The starting design was a nanobody for which no confident placement could be found on its target, the PX domain of the sorting nexin MVP1 from Candida albicans. All structures and outcomes here were computed rather than measured, so every statement about binding is a prediction.

Target sequence: GIDLIKIKEVPEKEGIIFKHINYMITHDLKIGGTSSGTKKVIRRYSDFVWLMEYLLEKYPFRVIPGLPPKKFTGASPDSQFLQRRRRGLHRFLNQLIKHPILSQEPIVQSFLTVPTDLT

Starting nanobody: QLQLVESGGGLVQPGGSLRLSCAASGFRMRIHLMAWVRQPHGKGLEYIATIIERLGIIWYSDSVKGRFTISRDNAKNTLYLQMNSLKPEDTAMYYCAKTELLKGGEIKIDYKGQGTQVTVSS

Structure prediction before any mutation:
């Protein structure tokens, strides 16, 4: 199908005054030409920014997919903002995995497969 | 121009400590996979510590795990290596490196500095 990746918001940690929105990325893409079943990784918005910055620096002459805007205020975002951000992150990843060169970049493949300890 | 300038090496007794610094210019260290590597006299390069905080990866070789700590200060564009409980076998030229992740999980050095000598001797 045309939707190769799913992104879900993960529940916030309880008892923390700082709110972090985590994103669970689920896919069964064939990375390295080997089918490996369903993969799940947890990422934050700032991880996507890092990935985009990496790609912009490595590929200065290519059009790198854009990210949804970050919120620059400290206020809690409403549900419409969170939904638009999730959709934008989803579009960003789908554009990367469909790109003939960027999809083969090892750091992009690691972004989709390497588990992280977010604590 | 890319530059990596290591400092903080020297002569130290076994059990002692040193803190190495690596000042980077010409690129933002924050978005790259950075490493410390060392070369004992007459031997090949050994990767000893790598850091890519955005993926939650800090790796140490078994020879230094528990004794060395890699860190960085992104505002100063500087990488650090805190070396504790130093042993004679830690004697080597220490290099800061900007690295690239290859397919299969291997790491390739893109650029390394001139190095700083660490000598551990009684």
């Amino acid at each position: 199908g045309i939707d190769l990746i799913k992104i879900k918001e993960v529940p916030e940690k309880e008892g923390i005054i700082f709110k972090h929105i985590n994103y669970m990325i689920t896919h069964d893409l064939k990375i390295g030409g080997t089918s490996s079943g369903t993969k799940k990784v947890i990422r934050r918005y700032s991880d996507f920014v890092w990935l985009m910055e990496y790609l912009l620096e490595k590929y200065p002459f290519r059009v790198i997919p854009g990210l949804p805007p970050k919120k620059f205020t400290g206020a809690s975002p409403d549900s419409q903002f969170l939904q638009r951000r999730r959709r934008g992150l989803h579009r960003f990843l789908n554009q990367l995995i469909k790109h003939p060169i960027l999809s083969q970049e090892p750091i992009v493949q690691s972004f989709l497969t390497v588990p992280t300890d977010l604590t | 121009q890319l530059q990596l300038v290591e400092s903080g090496g020297g002569l130290v007794q076994p059990g002692g400590s040193l803190r190495l610094s690596c000042a980077a210019s010409g690129f933002r260290m924050r978005i790259h996979l950075m490493a410390w590597v060392r070369q004992p006299h007459g031997k090949g390069l050994e990767y000893i510590a790598t850091i890519i905080e955005r993926l939650g990866i800090i790796w140490y070789s078994d020879s230094v795990k528990g004794r060395f700590t890699i860190s960085r200060d992104n505002a100063k564009n500087t990488l650090y290596l805190q070396m504790n409980s130093l042993k004679p076998e830690d004697t080597a030229m220490y290099y800061c490196a900007k690295t690239e992740l290859l397919k299969g999980g291997e790491i390739k050095i893109d650029y390394k500095g001139q190095g700083t000598q660490v000598t551990v001797s009684s």

Residues are numbered sequentially along each chain, not by an antibody scheme. Substitutions always refer to the binder, and each step was made on, and compared with, the best design so far (the incumbent).

## Step 1: I31L/H32Y

Carrying I31L/H32Y, the complex was predicted to be more stable than with the starting design, and this variant became the incumbent. A defined pose emerged on a helical surface. Binder L31 lay against target W50, E53 and E57, while binder Y32 rested on target Y54 and hydrogen-bonded to target E57. Neither substitution could be credited alone.

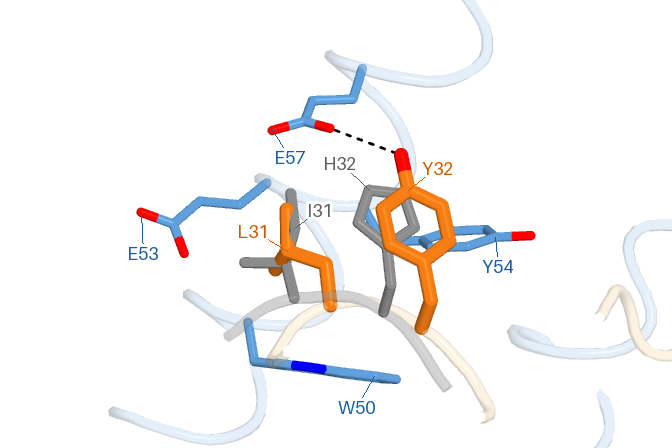
I31L/H32Y, with old side chains in gray, new ones in orange and target W50, E53, Y54 and E57 in blue. Dashes in these pictures mark polar contacts in a single prediction; the text follows the consensus of the predictions, so the two can differ.

## Step 2: L31H/R54V/L55M/I57M

For L31H/R54V/L55M/I57M, the prediction was far worse, and no reliable pose remained. In the incumbent, binder L31 and L55 had touched target W50, and binder R54 had formed a salt bridge with target D47 and a hydrogen bond with target S46. Binder I57 had lacked a steady partner. Altering three contacting residues together probably removed too much support.

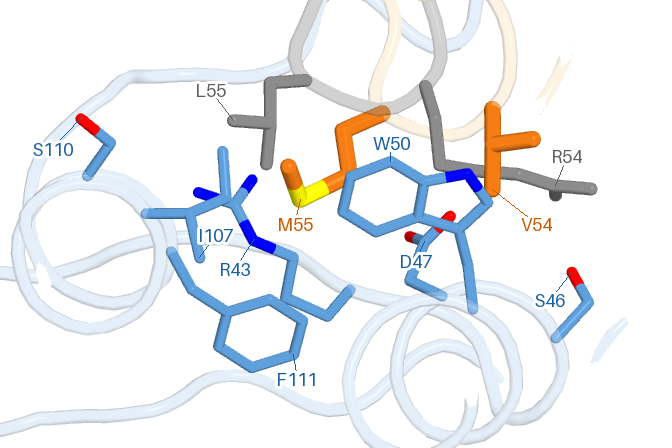
R54V and L55M near target S46, D47, W50 and F111.

## Step 3: L31M

Set against the incumbent, the L31M variant had far inferior predicted binding. Leucine had fitted against target W50, E53 and E57, but with methionine the binder could not be placed with confidence. Both residues are hydrophobic, which suggested that this site depended on leucine's particular branched shape.

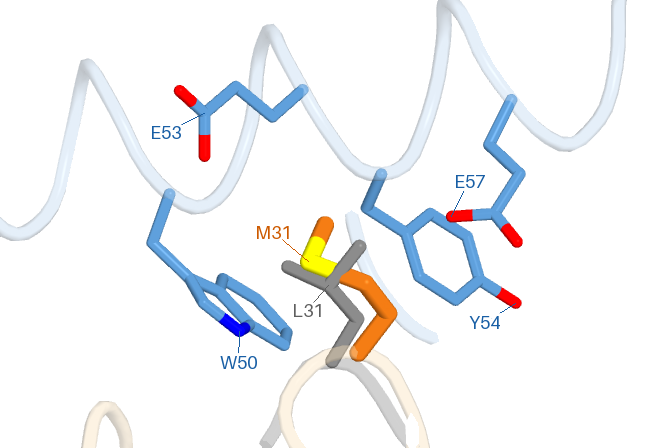
L31M beside target W50, E53, Y54 and E57.

## Step 4: R54H

With R54H, the modelled complex appeared far more stable, and the substitution was kept. Arginine's salt bridge to target D47 and hydrogen bond to target S46 gave way to a histidine that lay against target S46, D47 and W50 and hydrogen-bonded to D47. The backbone of binder L31 also gained a hydrogen bond to target W50. The compact ring may have let the binder seat better, outweighing the lost charge pair.

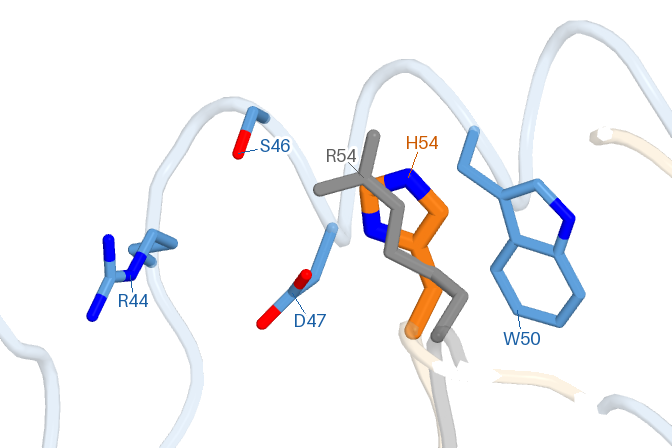
R54H beside target R44, S46, D47 and W50.

## Step 5: R30Y/H54R

R30Y/H54R was predicted to be worse and was dropped. Binder Y30 exchanged arginine's salt bridge with target E53 for a hydrogen bond and added contact with target W50. Binder R54 recovered its salt bridge to target D47, but binder L31 lost its backbone bond to target W50, and binder I57 lost a contact with target V114. Given step 4, the returning arginine was the likelier cause.

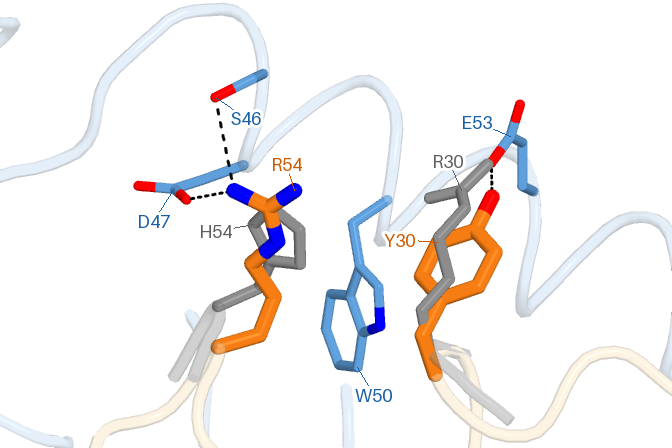
R30Y/H54R with target S46, D47, W50 and E53.

## Step 6: H54R/K103P

Compared with the incumbent, H54R/K103P gave far inferior computed binding. Binder P103 settled against target P106, which lysine had only grazed, and binder R54 again paired with target D47. Despite some new contacts elsewhere, binder L31 lost its backbone bond to target W50, and binder L55 and L101 parted from target S110 and I107, respectively. Arginine probably contributed, although the contacts did not explain the size of the decline.

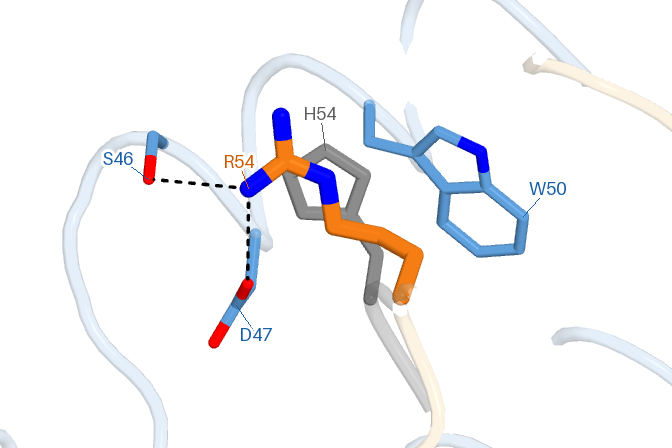
H54R beside target S46, D47 and W50.

## Step 7: R30Y/I52L/K103P/G105L

Carrying R30Y/I52L/K103P/G105L, the complex was predicted to be more stable, and all four substitutions were carried forward. Binder Y30 lay on target W50 and replaced the salt bridge to target E53 with a hydrogen bond, while binder L52 touched W50 as isoleucine had. Binder P103 met target P106, and binder L105 reached target V114, where glycine had made no lasting contact. Binder L31 and L55 also gained contacts with target Y54 and I107, respectively. Broader nonpolar coverage plausibly explained the gain, but no substitution was tested alone.

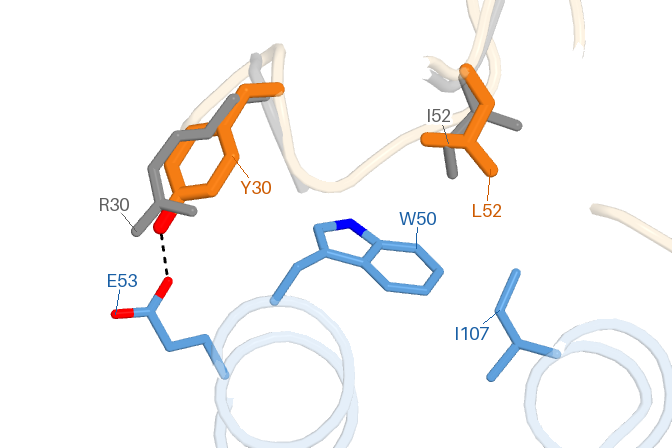
R30Y and I52L with target W50, E53 and I107.

## Step 8: E53D

For E53D, the prediction was worse, and the incumbent stood. Neither glutamate nor aspartate at binder position 53 steadily touched the target. Nevertheless, binder R28 lost its salt bridge to target E57, and binder L55 and L101 both left target I107. The shorter side chain may have acted indirectly, through the shape of its loop.

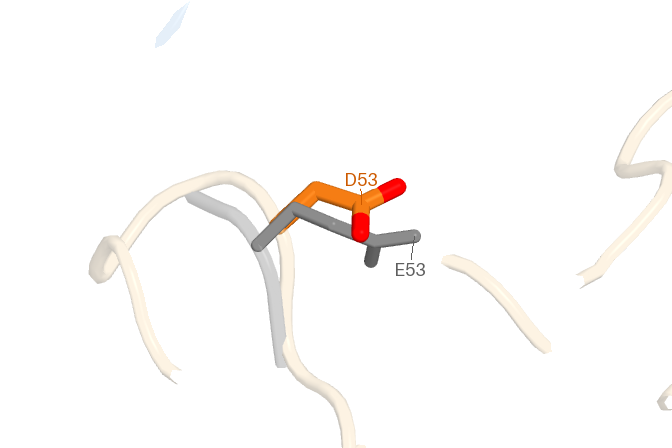
E53D, with no target residue near enough to be drawn.

## Step 9: R28Y/H54Y

The R28Y/H54Y variant was about level with the incumbent in predicted binding and was not adopted. Binder Y28 gave up the salt bridge to target E57 and found no steady partner. Tyrosine at binder position 54 touched target W50 but lacked histidine's contacts with target S46 and D47. Binder Y32 also lost its hydrogen bond to target E57. These polar contacts thus seemed dispensable here, although what offset their loss was unclear.

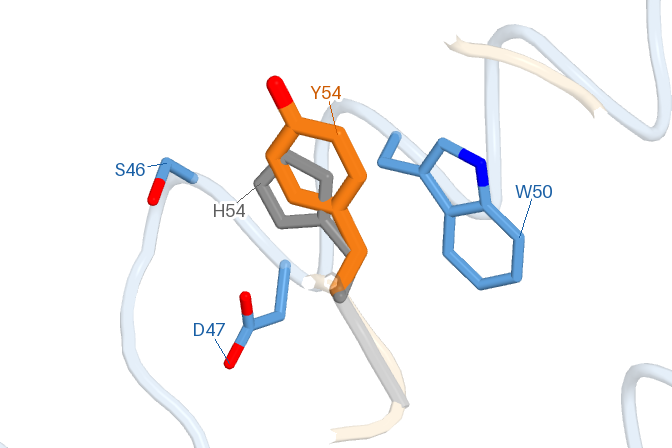
H54Y beside target S46, D47 and W50.

## Step 10: L31Q/Y32N

With L31Q/Y32N, the modelled complex appeared far less stable, and its pose became uncertain. Binder L31 and Y32 had together covered target E53, Y54 and E57. Two polar amides, which are costly to remove from water, were presumably poor replacements for that aliphatic and aromatic surface.

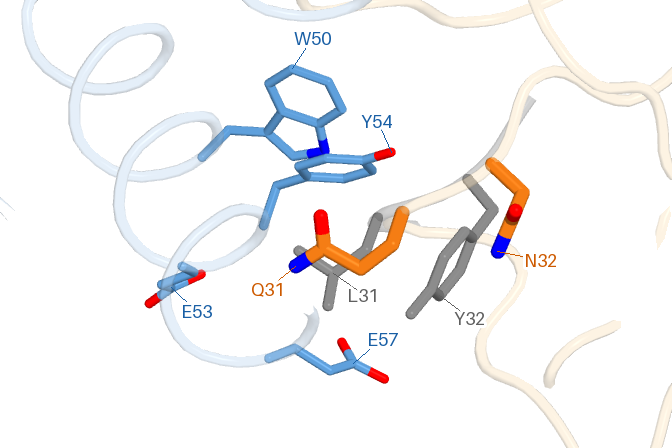
L31Q/Y32N with target W50, E53, Y54 and E57.

## Step 11: Y32H/H54R/L105G/E106G

Y32H/H54R/L105G/E106G was predicted to be worse. Binder H32 preserved tyrosine's contacts with target Y54 and E57, and binder position 106 had no steady partner before or after. Binder G105 no longer reached target V114. Binder R54 paired with target D47, while binder L31 lost its backbone bond to target W50 and binder L55 left target S110 and F111. The changes at 54 and 105 seemed the likeliest causes.

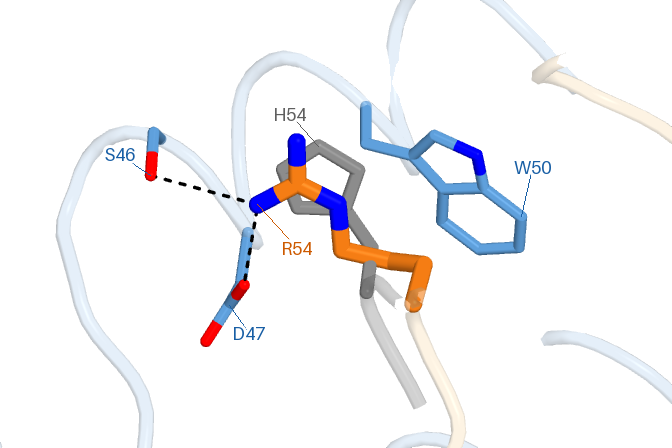
H54R with target S46, D47 and W50.

## Step 12: L55K/E100Y

Against the incumbent, L55K/E100Y showed far inferior predicted binding, with no dependable pose. Binder L55 had nestled among target W50, I107, S110 and F111, whereas binder E100 had only brushed target K58. A charged lysine would be expected to suit that largely nonpolar patch poorly, though a role for E100Y could not be excluded.

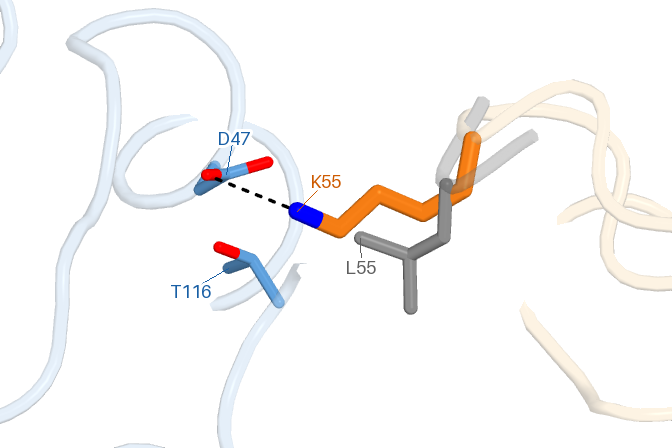
L55K near target D47 and T116, with the old binder laid onto the new pose.

## Step 13: H54R/L55Y

Carrying H54R/L55Y, the complex was predicted to be far less stable. Binder R54 regained the salt bridge to target D47. Binder Y55 still touched target W50, but left target I107, S110 and F111 for R43 and V114. New backbone hydrogen bonds formed to target T116 and L118, yet target W50 lost its backbone bond with binder Y30 and its contact with binder L52. Tyrosine may have been too large for leucine's site, compounding the effect of arginine.

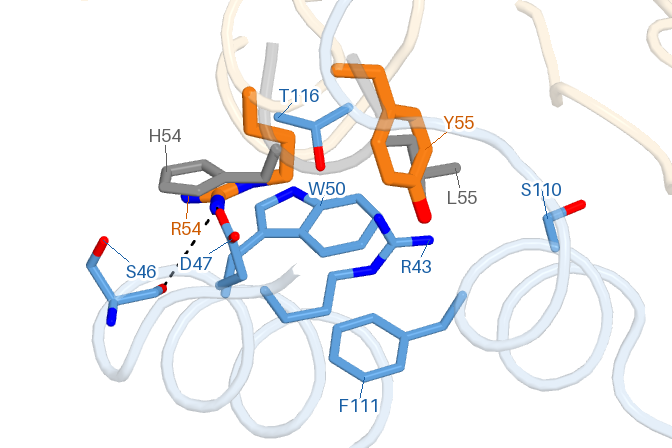
H54R/L55Y among target R43, D47, W50, F111 and T116.

## Step 14: P103V

For P103V, the prediction was essentially no difference, and proline was retained. Valine touched target G32 instead of target P106. Binder Y32 gained packing against target E57, while binder Y30 lost its backbone bond to target W50 and binder L55 left target I107. Binder position 103 apparently tolerated either small nonpolar residue.

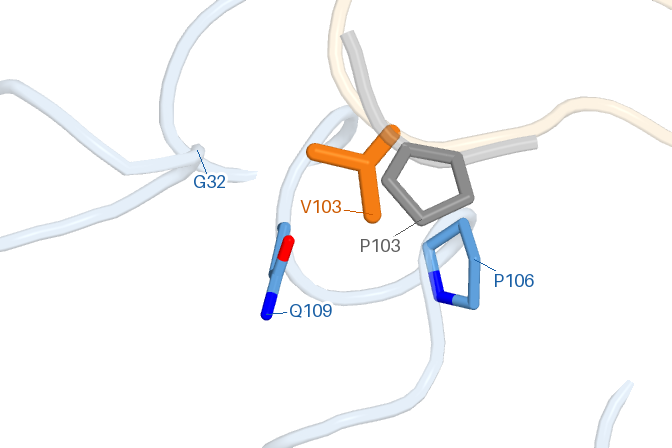
P103V near target G32, P106 and Q109.

## Step 15: L55I

The L55I variant was indistinguishable from the incumbent in predicted binding, so leucine stayed. Isoleucine kept the contacts with target W50 and F111 but not those with I107 and S110. Binder R28 switched its salt bridge from target E57 to target E53, which lost its hydrogen bond with binder Y30. Aliphatic contact with the two aromatic residues may have been sufficient.

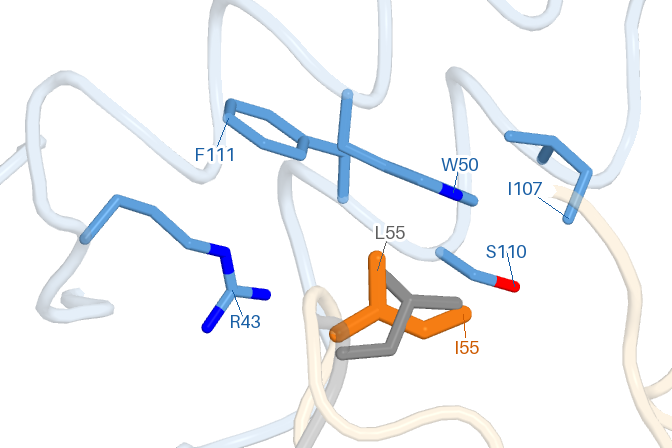
L55I among target W50, I107, S110 and F111.

## Step 16: H54R/L105G

With H54R/L105G, the modelled complex appeared less stable. Binder R54 restored the salt bridge to target D47, and binder G105 gave up the contact with target V114. Binder L31 again lost its backbone bond to target W50, along with its contact with target Y54. The result resembled step 11, suggesting that these two substitutions could account for that decline too.

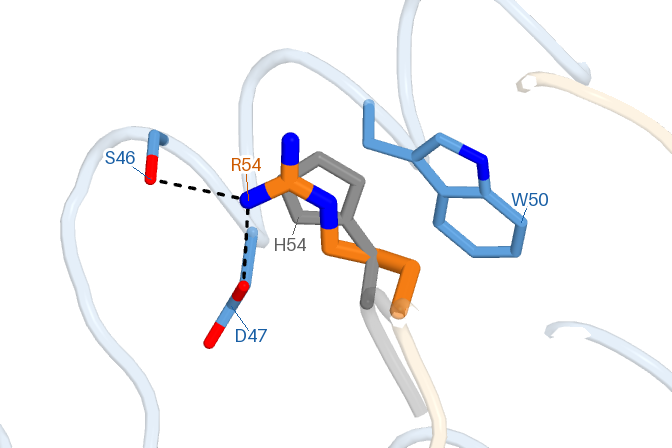
H54R next to target S46, D47 and W50.

## The final design

The best design was that of step 7, which carried R30Y/I31L/H32Y/I52L/R54H/K103P/G105L. It had a confidently modelled interface and was predicted to bind far better than the starting nanobody.

Final sequence: QLQLVESGGGLVQPGGSLRLSCAASGFRMYLYLMAWVRQPHGKGLEYIATILEHLGIIWYSDSVKGRFTISRDNAKNTLYLQMNSLKPEDTAMYYCAKTELLPGLEIKIDYKGQGTQVTVSS

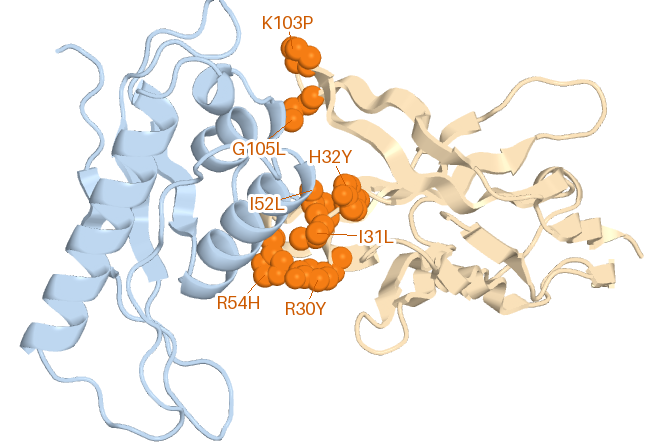
The final complex, with the target in pale blue, the binder in pale orange and side chains that differ from the start as orange spheres.

The predictions favored a binder that surrounded target W50, here through binder positions 30, 31, 52, 54 and 55. The clearest preferences were leucine at 31, where even methionine failed, and histidine over arginine at 54, facing target S46 and D47. Tyrosine at 54 was tolerated in one paired substitution. Binder position 55 suited a branched aliphatic residue, leucine or isoleucine, against target W50 and F111, and an aromatic ring at binder position 32 covered target Y54. Tyrosine at 30, a small nonpolar residue at 103 and leucine at 105 extended the binder's footprint, although their benefit was seen only as part of a group.

The predictions disfavored variants with polar amides at binder positions 31 and 32, lysine or tyrosine at 55, or glycine at 105, all tested in combinations. They also disfavored shortening binder E53, despite its lack of steady target contact. Overall, close-fitting nonpolar and ring-shaped side chains were favored over additional salt bridges, even beside the target's acidic residues.